The target is a WG repeat-containing protein from Lutimonas: MKKLFTLLLGIAVWIPTSAQLMQNVEHIGSFNEGLASIKKGDQWAFMDTKGTIVIDFRDDLVVTENENGIPVAPEFHNGRALISRLEDDIMYYGYIDTEGKEVIKTRYVNATPFHNGFAIVMLFTKEVVGQNKLLGKDVVSYEVQEFVIDPNDKAMTPLLHPRNCVPEKMKSGKKPEMTAQFLSDRMVGVRMGDQNWEIYTF

The starting binder is a nanobody: QVQLQESGGGLVQAGGSLRLSCAASGSTSNIFQLGWYRQAPGKQRELVAVIVNGRPFYADSVKGRFTISRDNAKNTVYLQMDSLRPEDTAVYYCNAIVDKGHFLSYWGQGTQVTVSS

Co-folded model of the target and the binder:
């Protein structure tokens, strides 16, 4: 090779490429765990750091809140992102993995993003507590109970005993208020009432 | 439908022991939670010990004194209560939560445990 023909070696000139990767994107999430959400219409997708769509547009991704409680975008935490499904006017929550596969079914009436390997989820249960023989109707009670789960939907600990929650409080996709929050990786605070907290470890 | 039948309650002196049993019958597949709650007079029902996904969990007030176990072949959950204290006096309720695509909760009728000082 002569000096004048060094270009024939196919030297890869490192040139930063600038290009428009996408247009008509309505909202953009921050990258977390190598994935960022993007919104078009009523749907969100996840792209990788090269701008490749790795989870195609879908309508079930849940917008999560930032540190200030402001809804921003769907996010991955601990390889999990929140999804929801409306059934009989009640919103149920679950999680997908980084390939978009539902790995925790949509069965909780409230759920947090994962944080340091755990999430808090809320079960909604129905029980028959009596019977009205004159009307031929069961008397039922409805309850919610919060649990800590791992990324494989294994319950690590229940939090608090069950409390009453009528289905009407959840109609139109309303979430029952979560009373638990993480204080540290393995410590949960539960608000029992005004100026009354319990602290759990697991 | 799941039916729960508790047994083993009674009167015992402080420092004594009792063993509660709860036999589950009916459609007992896919149990999410199985265990014990208690309610003392004038208080709300509180968790004592439950098994969730095969893992036991204990209220702090009973940890180290109570042991929950389950015999899957008999569909029976047990609560061994040792070193009983007067503050353990309550009606003890068996509870099962069953996952059938949605969650169904079943309660027993309760069994009285009274711990005299």
């Amino acid at each position: 090779m002569k000096k004048l023909f060094t270009l024939l070696l196919g030297i890869a000139v490192w040139i930063p490429t600038s290009a428009q990767l996408m247009q008509n994107v309505e909202h953009i999430g921050s990258f977390n765990e190598g994935l960022a959400s993007i919104k078009k219409g009523d749907q969100w997708a996840f792209m990788d750091t090269k701008g490749t769509i790795v989870i195609d547009f879908r309508d079930d991704l849940v917008v999560t809140e930032n540190e200030n409680g402001i809804p921003v975008a769907p996010e991955f935490h601990n390889g999990r992102a929140l999804i929801s499904r409306l059934e009989d006017d009640i919103m149920y929550y679950g999680y997908i993995d980084t390939e978009g596969k539902e790995v925790i079914k949509t069965r909780y009436v409230n759920a947090t993003p994962f944080h340091n390997g755990f999430a808090i989820v809320m079960l909604f249960t129905k029980e028959v507590v009596g019977q009205n023989k004159l009307l031929g109707k069961d008397v039922v009670s409805y309850e919610v109970q919060e649990f800590v789960i791992d990324p494989n939907d294994k319950a690590m600990t229940p939090l608090l005993h069950p409390r009453n929650c009528v289905p009407e409080k959840m109609k139109s996709g309303k979430k029952p208020e979560m009373t638990a929050q993480f204080l540290s990786d393995r410590m949960v605070g539960v608000r029992m009432g005004d100026q009354n907290w319990e602290i759990y470890t697991f | 439908q799941v039916q729960l039948q508790e047994s083993g309650g009674g009167l015992v002196q402080a420092g004594g022991s009792l063993r509660l049993s709860c036999a589950a019958s009916g459609s007992t597949s896919n149990i999410f939670q199985l265990g014990w709650y208690r309610q003392a007079p004038g208080k709300q029902r509180e968790l004592v010990a439950v098994i969730v996904n095969g893992r036991p969990f204990y209220a702090d007030s009973v940890k180290g004194r109570f042991t929950i176990s389950r015999d899957n072949a008999k569909n029976t959950v047990y609560l061994q209560m040792d070193s009983l204290r007067p503050e353990d006096t309550a009606v003890y309720y068996c509870n099962a939560i069953v996952d059938k695509g949605h969650f169904l909760s079943y309660w027993g009728q309760g069994t009285q445990v009274t711990v005299s000082s």

The site lies mostly on target strands. It offers hydrophobic surface at L123, F147 and P158, a positive charge at R107, and exposed backbone at K126, which pairs with the binder's CDR3 loop. Numbering is sequential along each chain and follows no antibody scheme.

All structures, and all verdicts on binding, are computed rather than measured. Each variant is made from the best design so far, called the parent.

## Variant 1

Is the L34->I variant predicted to be the better binder?

Result: Yes, and it becomes the parent. Neither side chain at this CDR1 position keeps a steady contact with the target, so the contacts do not explain the gain.

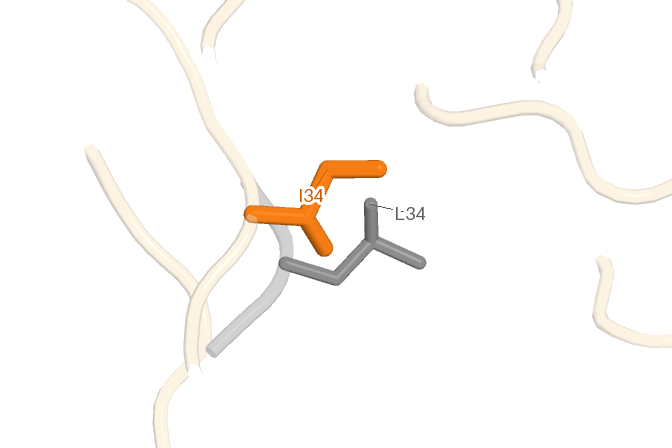
L34->I, with the old side chain gray and the new orange; target residues, blue in other close-ups, are too distant to draw. Each close-up shows one of several predicted models, with close polar atoms joined by dashes; the discussion ignores those that don't recur across predictions.

## Variant 2

Is S105->I bad news for binding?

Result: Yes, predicted binding suffers greatly. This CDR3 position keeps its backbone hydrogen bond to target K126 but now lies against T125 instead of E127. Binder I97 loses T125, suggesting that the branched side chain crowds its neighbors.

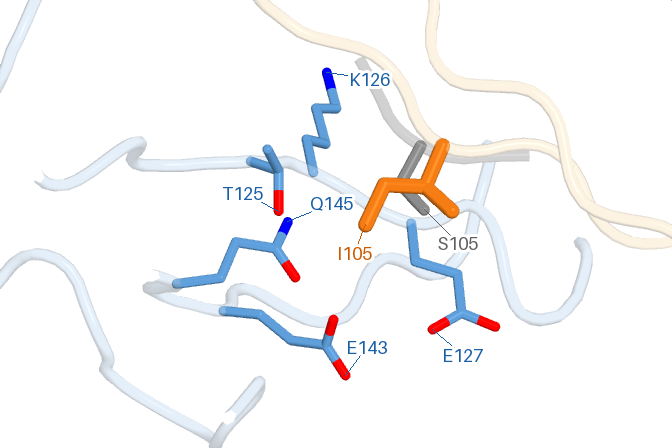
S105->I beside target T125, K126 and E127.

## Variant 3

Does F57->L make the binder stick better?

Result: No, modelled binding is far worse. In CDR2, phenylalanine rests against target P158 and Y200. Leucine keeps P158 and meets T157 but loses Y200, so a broad ring may cover this surface better.

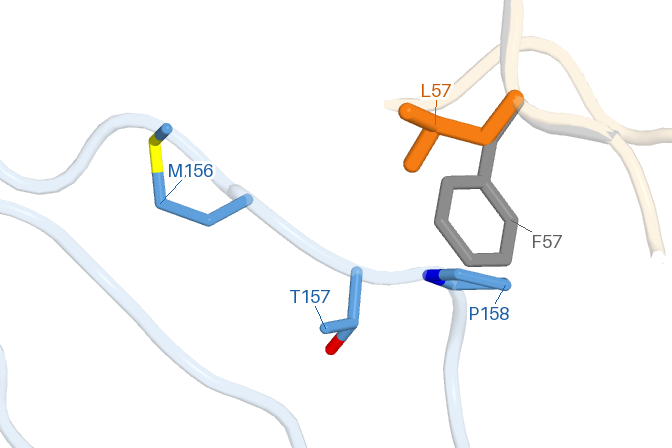
F57->L near target M156, T157 and P158, with the old binder laid onto the new pose.

## Variant 4

Would you expect F103->E to help the binder engage?

Result: No, it is predicted to hinder engagement severely. Binder F103 nestles among target R107, Y108, L123 and T125 while its backbone bonds to K126. Glutamate forms a salt bridge with R107 but loses Y108, T125 and the backbone bond. The charge pair apparently cannot replace the ring's fit.

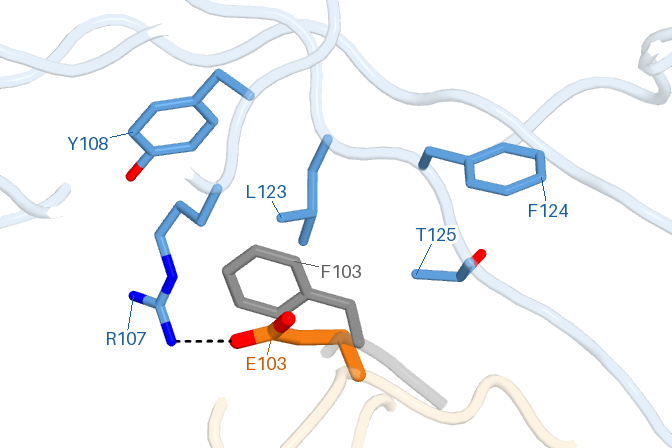
F103->E among target R107, Y108, L123 and T125.

## Variant 5

What is the binding outcome of F57->S + Y106->R?

Result: A large predicted reduction. The complex cannot be modelled reliably, so its contacts are unknown. Serine removes the ring that meets target P158 and Y200, while binder Y106 has no stable contact to lose, but neither change can be blamed alone.

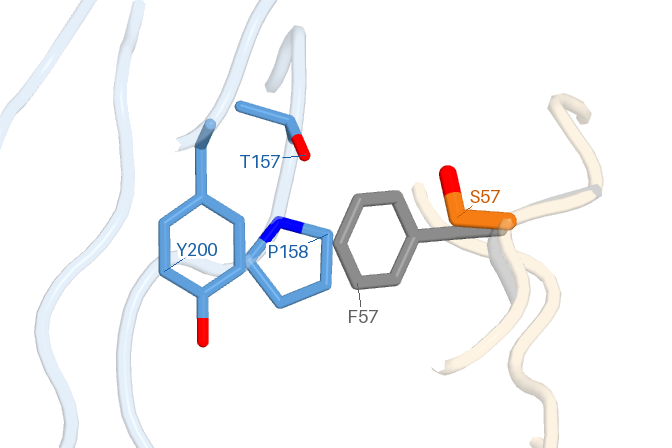
F57->S near target T157, P158 and Y200, with the variant laid onto the parent's pose.

## Variant 6

Is the F32->Y + L104->M variant predicted to bind better?

Result: No, it is predicted comparable, and the parent stays. Binder Y32 keeps target L123 and F147 and adds a hydrogen bond to Y108, while methionine, like leucine, touches target K126. Binder W107 loses its hydrogen bond to target E127, perhaps offsetting the new one.

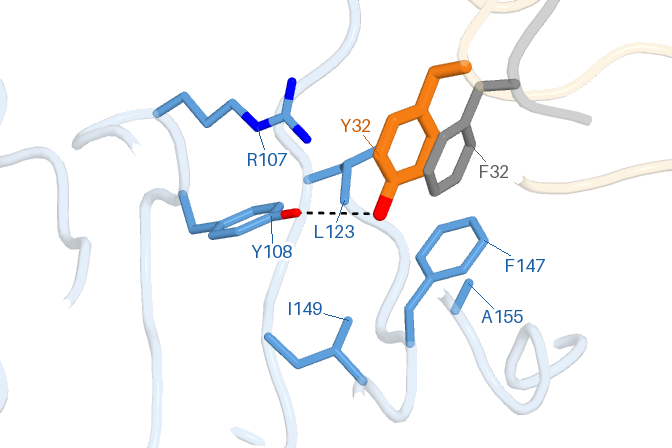
F32->Y beside target Y108, L123 and F147.

## Variant 7

Does G101->D spell trouble for binding?

Result: Yes, computed binding falls sharply. Glycine only grazes target R107, and aspartate makes no lasting contact despite its opposite charge. Contacts explain little here; CDR3 may need glycine's backbone freedom.

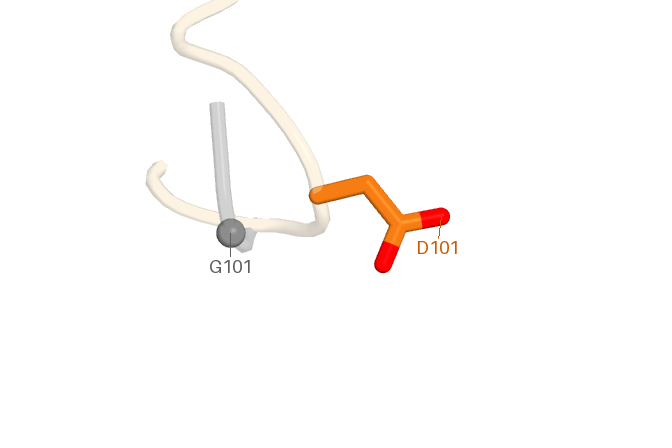
G101->D, with no target residue close enough to draw.

## Variant 8

Does F103->K tighten the binder's hold?

Result: No, the predicted hold is much weaker. Of the ring's target contacts, lysine retains only L123. The backbone bond to K126 disappears and the binder shifts. A flexible positive side chain probably suits a patch bordered by target R107 poorly.

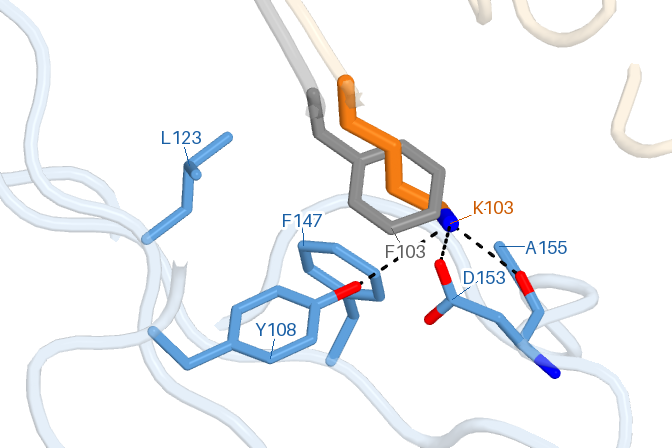
F103->K near target Y108, L123 and F147, with the old binder laid onto the new pose.

## Variant 9

Should F57->L + F103->L help engagement?

Result: No, predicted engagement is far poorer, and no trustworthy binding arrangement emerges. The rings facing target P158 and Y108 are both gone. Since F57->L is already damaging alone, the effect of F103->L remains unresolved.

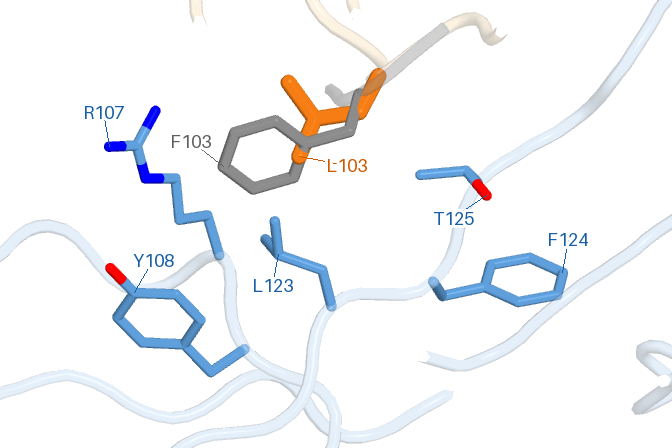
F103->L among target R107, Y108, L123 and T125.

## Variant 10

What does Y106->W do to binding?

Result: It reduces predicted binding. Neither ring holds a consistent contact with the target, which leaves the loss unexplained. The parent still carries only L34->I.

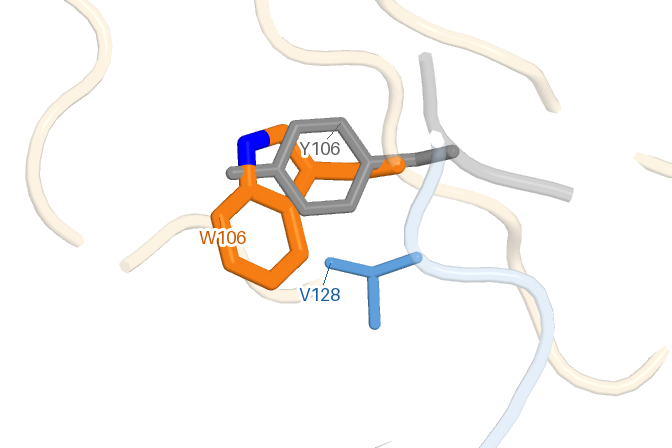
Y106->W near target V128.

## Variant 11

Is N53->D + I97->K predicted to give a better binder?

Result: Yes, and both changes join the parent. Lysine preserves isoleucine's contact with target T125 and reaches E143 to form a salt bridge. Binder Q33 and Y37 gain hydrogen bonds to target Q145 and E143, respectively. Meanwhile, binder D53 only brushes target K154, which asparagine rests against. The salt bridge is a plausible cause, though this variant does not separate the changes.

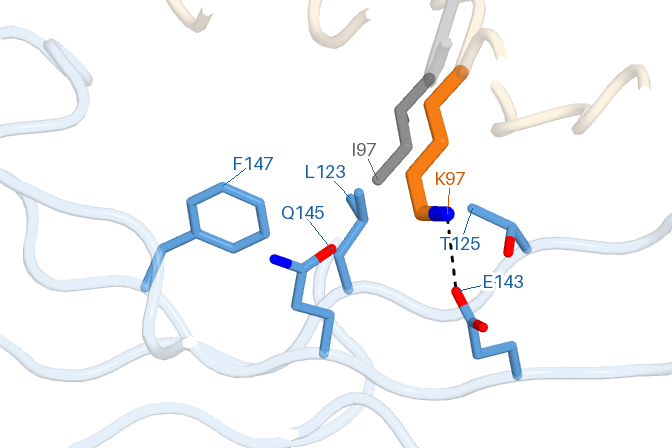
I97->K beside target T125, E143 and Q145.

## Variant 12

Is H102->R bad news for binding?

Result: No, predicted binding rises, and the change is carried forward. Histidine has no steady partner. Arginine forms a salt bridge with target E87, lies against Y92 and hydrogen-bonds to the T106 backbone. Its length and flat, charged tip seem to bring a new patch within reach of CDR3.

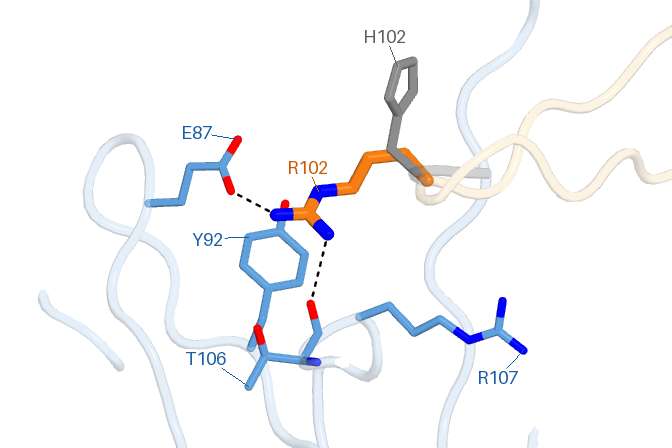
H102->R near target E87, Y92 and T106.

## Variant 13

Does Y106->R make the binder stick better?

Result: No, modelled binding worsens. In this parent, binder Y106 leans on target V128, which arginine scarcely reaches. Tyrosine may simply fit best here, since the larger tryptophan also fares worse in an earlier parent.

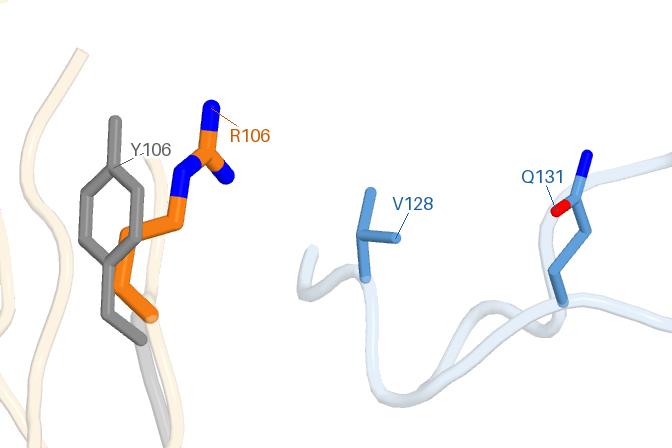
Y106->R near target V128 and Q131.

## Variant 14

Would you expect Q33->N + Y106->F to aid engagement?

Result: No, computed engagement drops steeply. Phenylalanine keeps target V128, but asparagine loses the hydrogen bond to Q145 and merely skims L159. The binder shifts, and its Y37 loses target E143 and P162. The shorter amide is a likely culprit, although the missing tyrosine hydroxyl cannot be excluded.

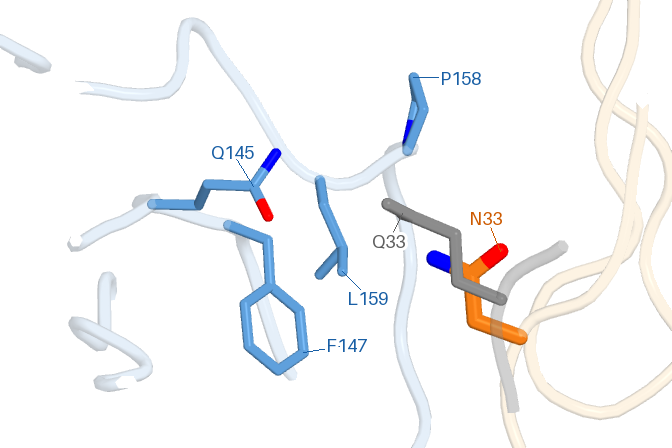
Q33->N near target Q145, F147 and L159.

## Variant 15

What is the binding outcome of K97->Y?

Result: A large predicted loss. Tyrosine contacts target L123 and T125 and hydrogen-bonds to Q145, but gives up the E143 salt bridge. Binder Y37 also loses that glutamate. As the comparison with isoleucine suggests, charge seems more useful here than hydrophobic bulk.

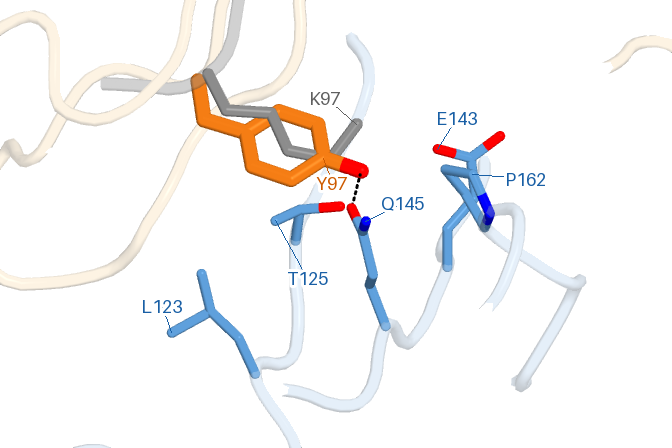
K97->Y among target L123, T125, E143 and Q145.

## Variant 16

Is the R102->I variant predicted to be the better binder?

Result: No, it is predicted far worse. Isoleucine loses target E87, Y92 and T106, and binder Q33 and Y37 lose their hydrogen bonds too. Like histidine, it presumably lacks the reach and positive charge this patch favors.

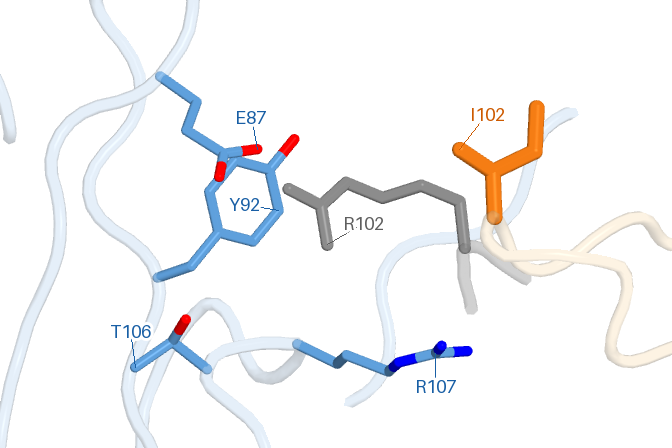
R102->I near target E87, Y92 and T106.

## Variant 17

Does Y58->F + F103->N hurt binding?

Result: Yes, predicted binding suffers badly. Asparagine keeps target L123 and the K126 backbone bond and hydrogen-bonds to R107, but loses Y108 and T125. Binder position 58 loses a faint touch on target L160, and the binder moves. The single changes at 103 point to the missing ring, though Y58->F may contribute.

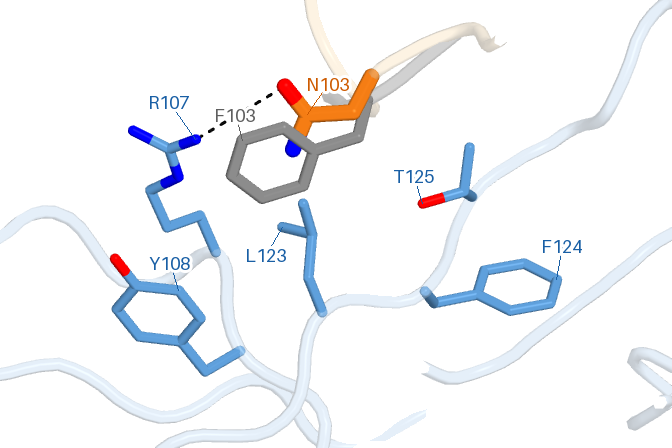
F103->N among target R107, Y108, L123 and T125.

## What this target wants

The best design comes from variant 12, carries L34->I + N53->D + I97->K + H102->R, and is predicted to bind far better than the start: QVQLQESGGGLVQAGGSLRLSCAASGSTSNIFQIGWYRQAPGKQRELVAVIVDGRPFYADSVKGRFTISRDNAKNTVYLQMDSLRPEDTAVYYCNAKVDKGRFLSYWGQGTQVTVSS

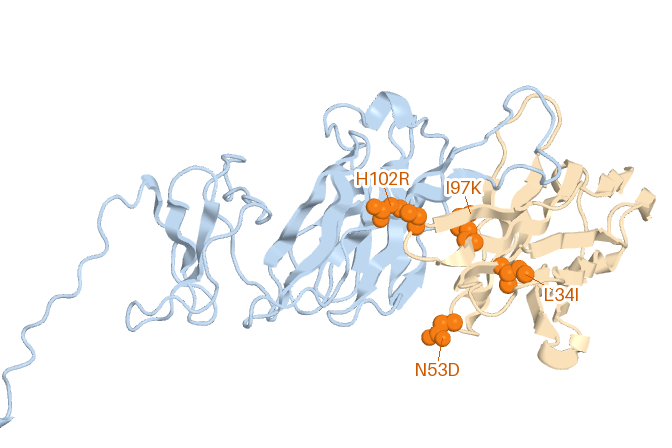
The final complex, with the target pale blue, the binder pale orange and side chains that differ from the start as orange spheres.

The predictions favor aromatic rings at binder 103, against target R107, Y108, L123 and T125, and at binder 57, over target P158. Binder F32 covers target L123 and F147, where tyrosine also appears tolerated. In the confidently modelled final interface, CDR3 also pairs with the backbone of target K126 and V128.

Around this core, they favor long, positive side chains that reach target glutamates: binder K97 for E143 and binder R102 for E87. Binder Q33 and Y37 add hydrogen bonds to target Q145 and E143, and binder D99, never varied, pairs with target R107. Isoleucine is preferred at binder 34 for reasons the contacts do not show, while the separate contribution of D53 is unknown.

The predictions disfavor replacing the rings at binder 57 and 103, removing the charges at 97 and 102, and possibly shortening Q33. They also favor keeping G101 and S105 small and leaving tyrosine at 106. A new polar contact that costs a well-seated ring is expected to be a poor trade.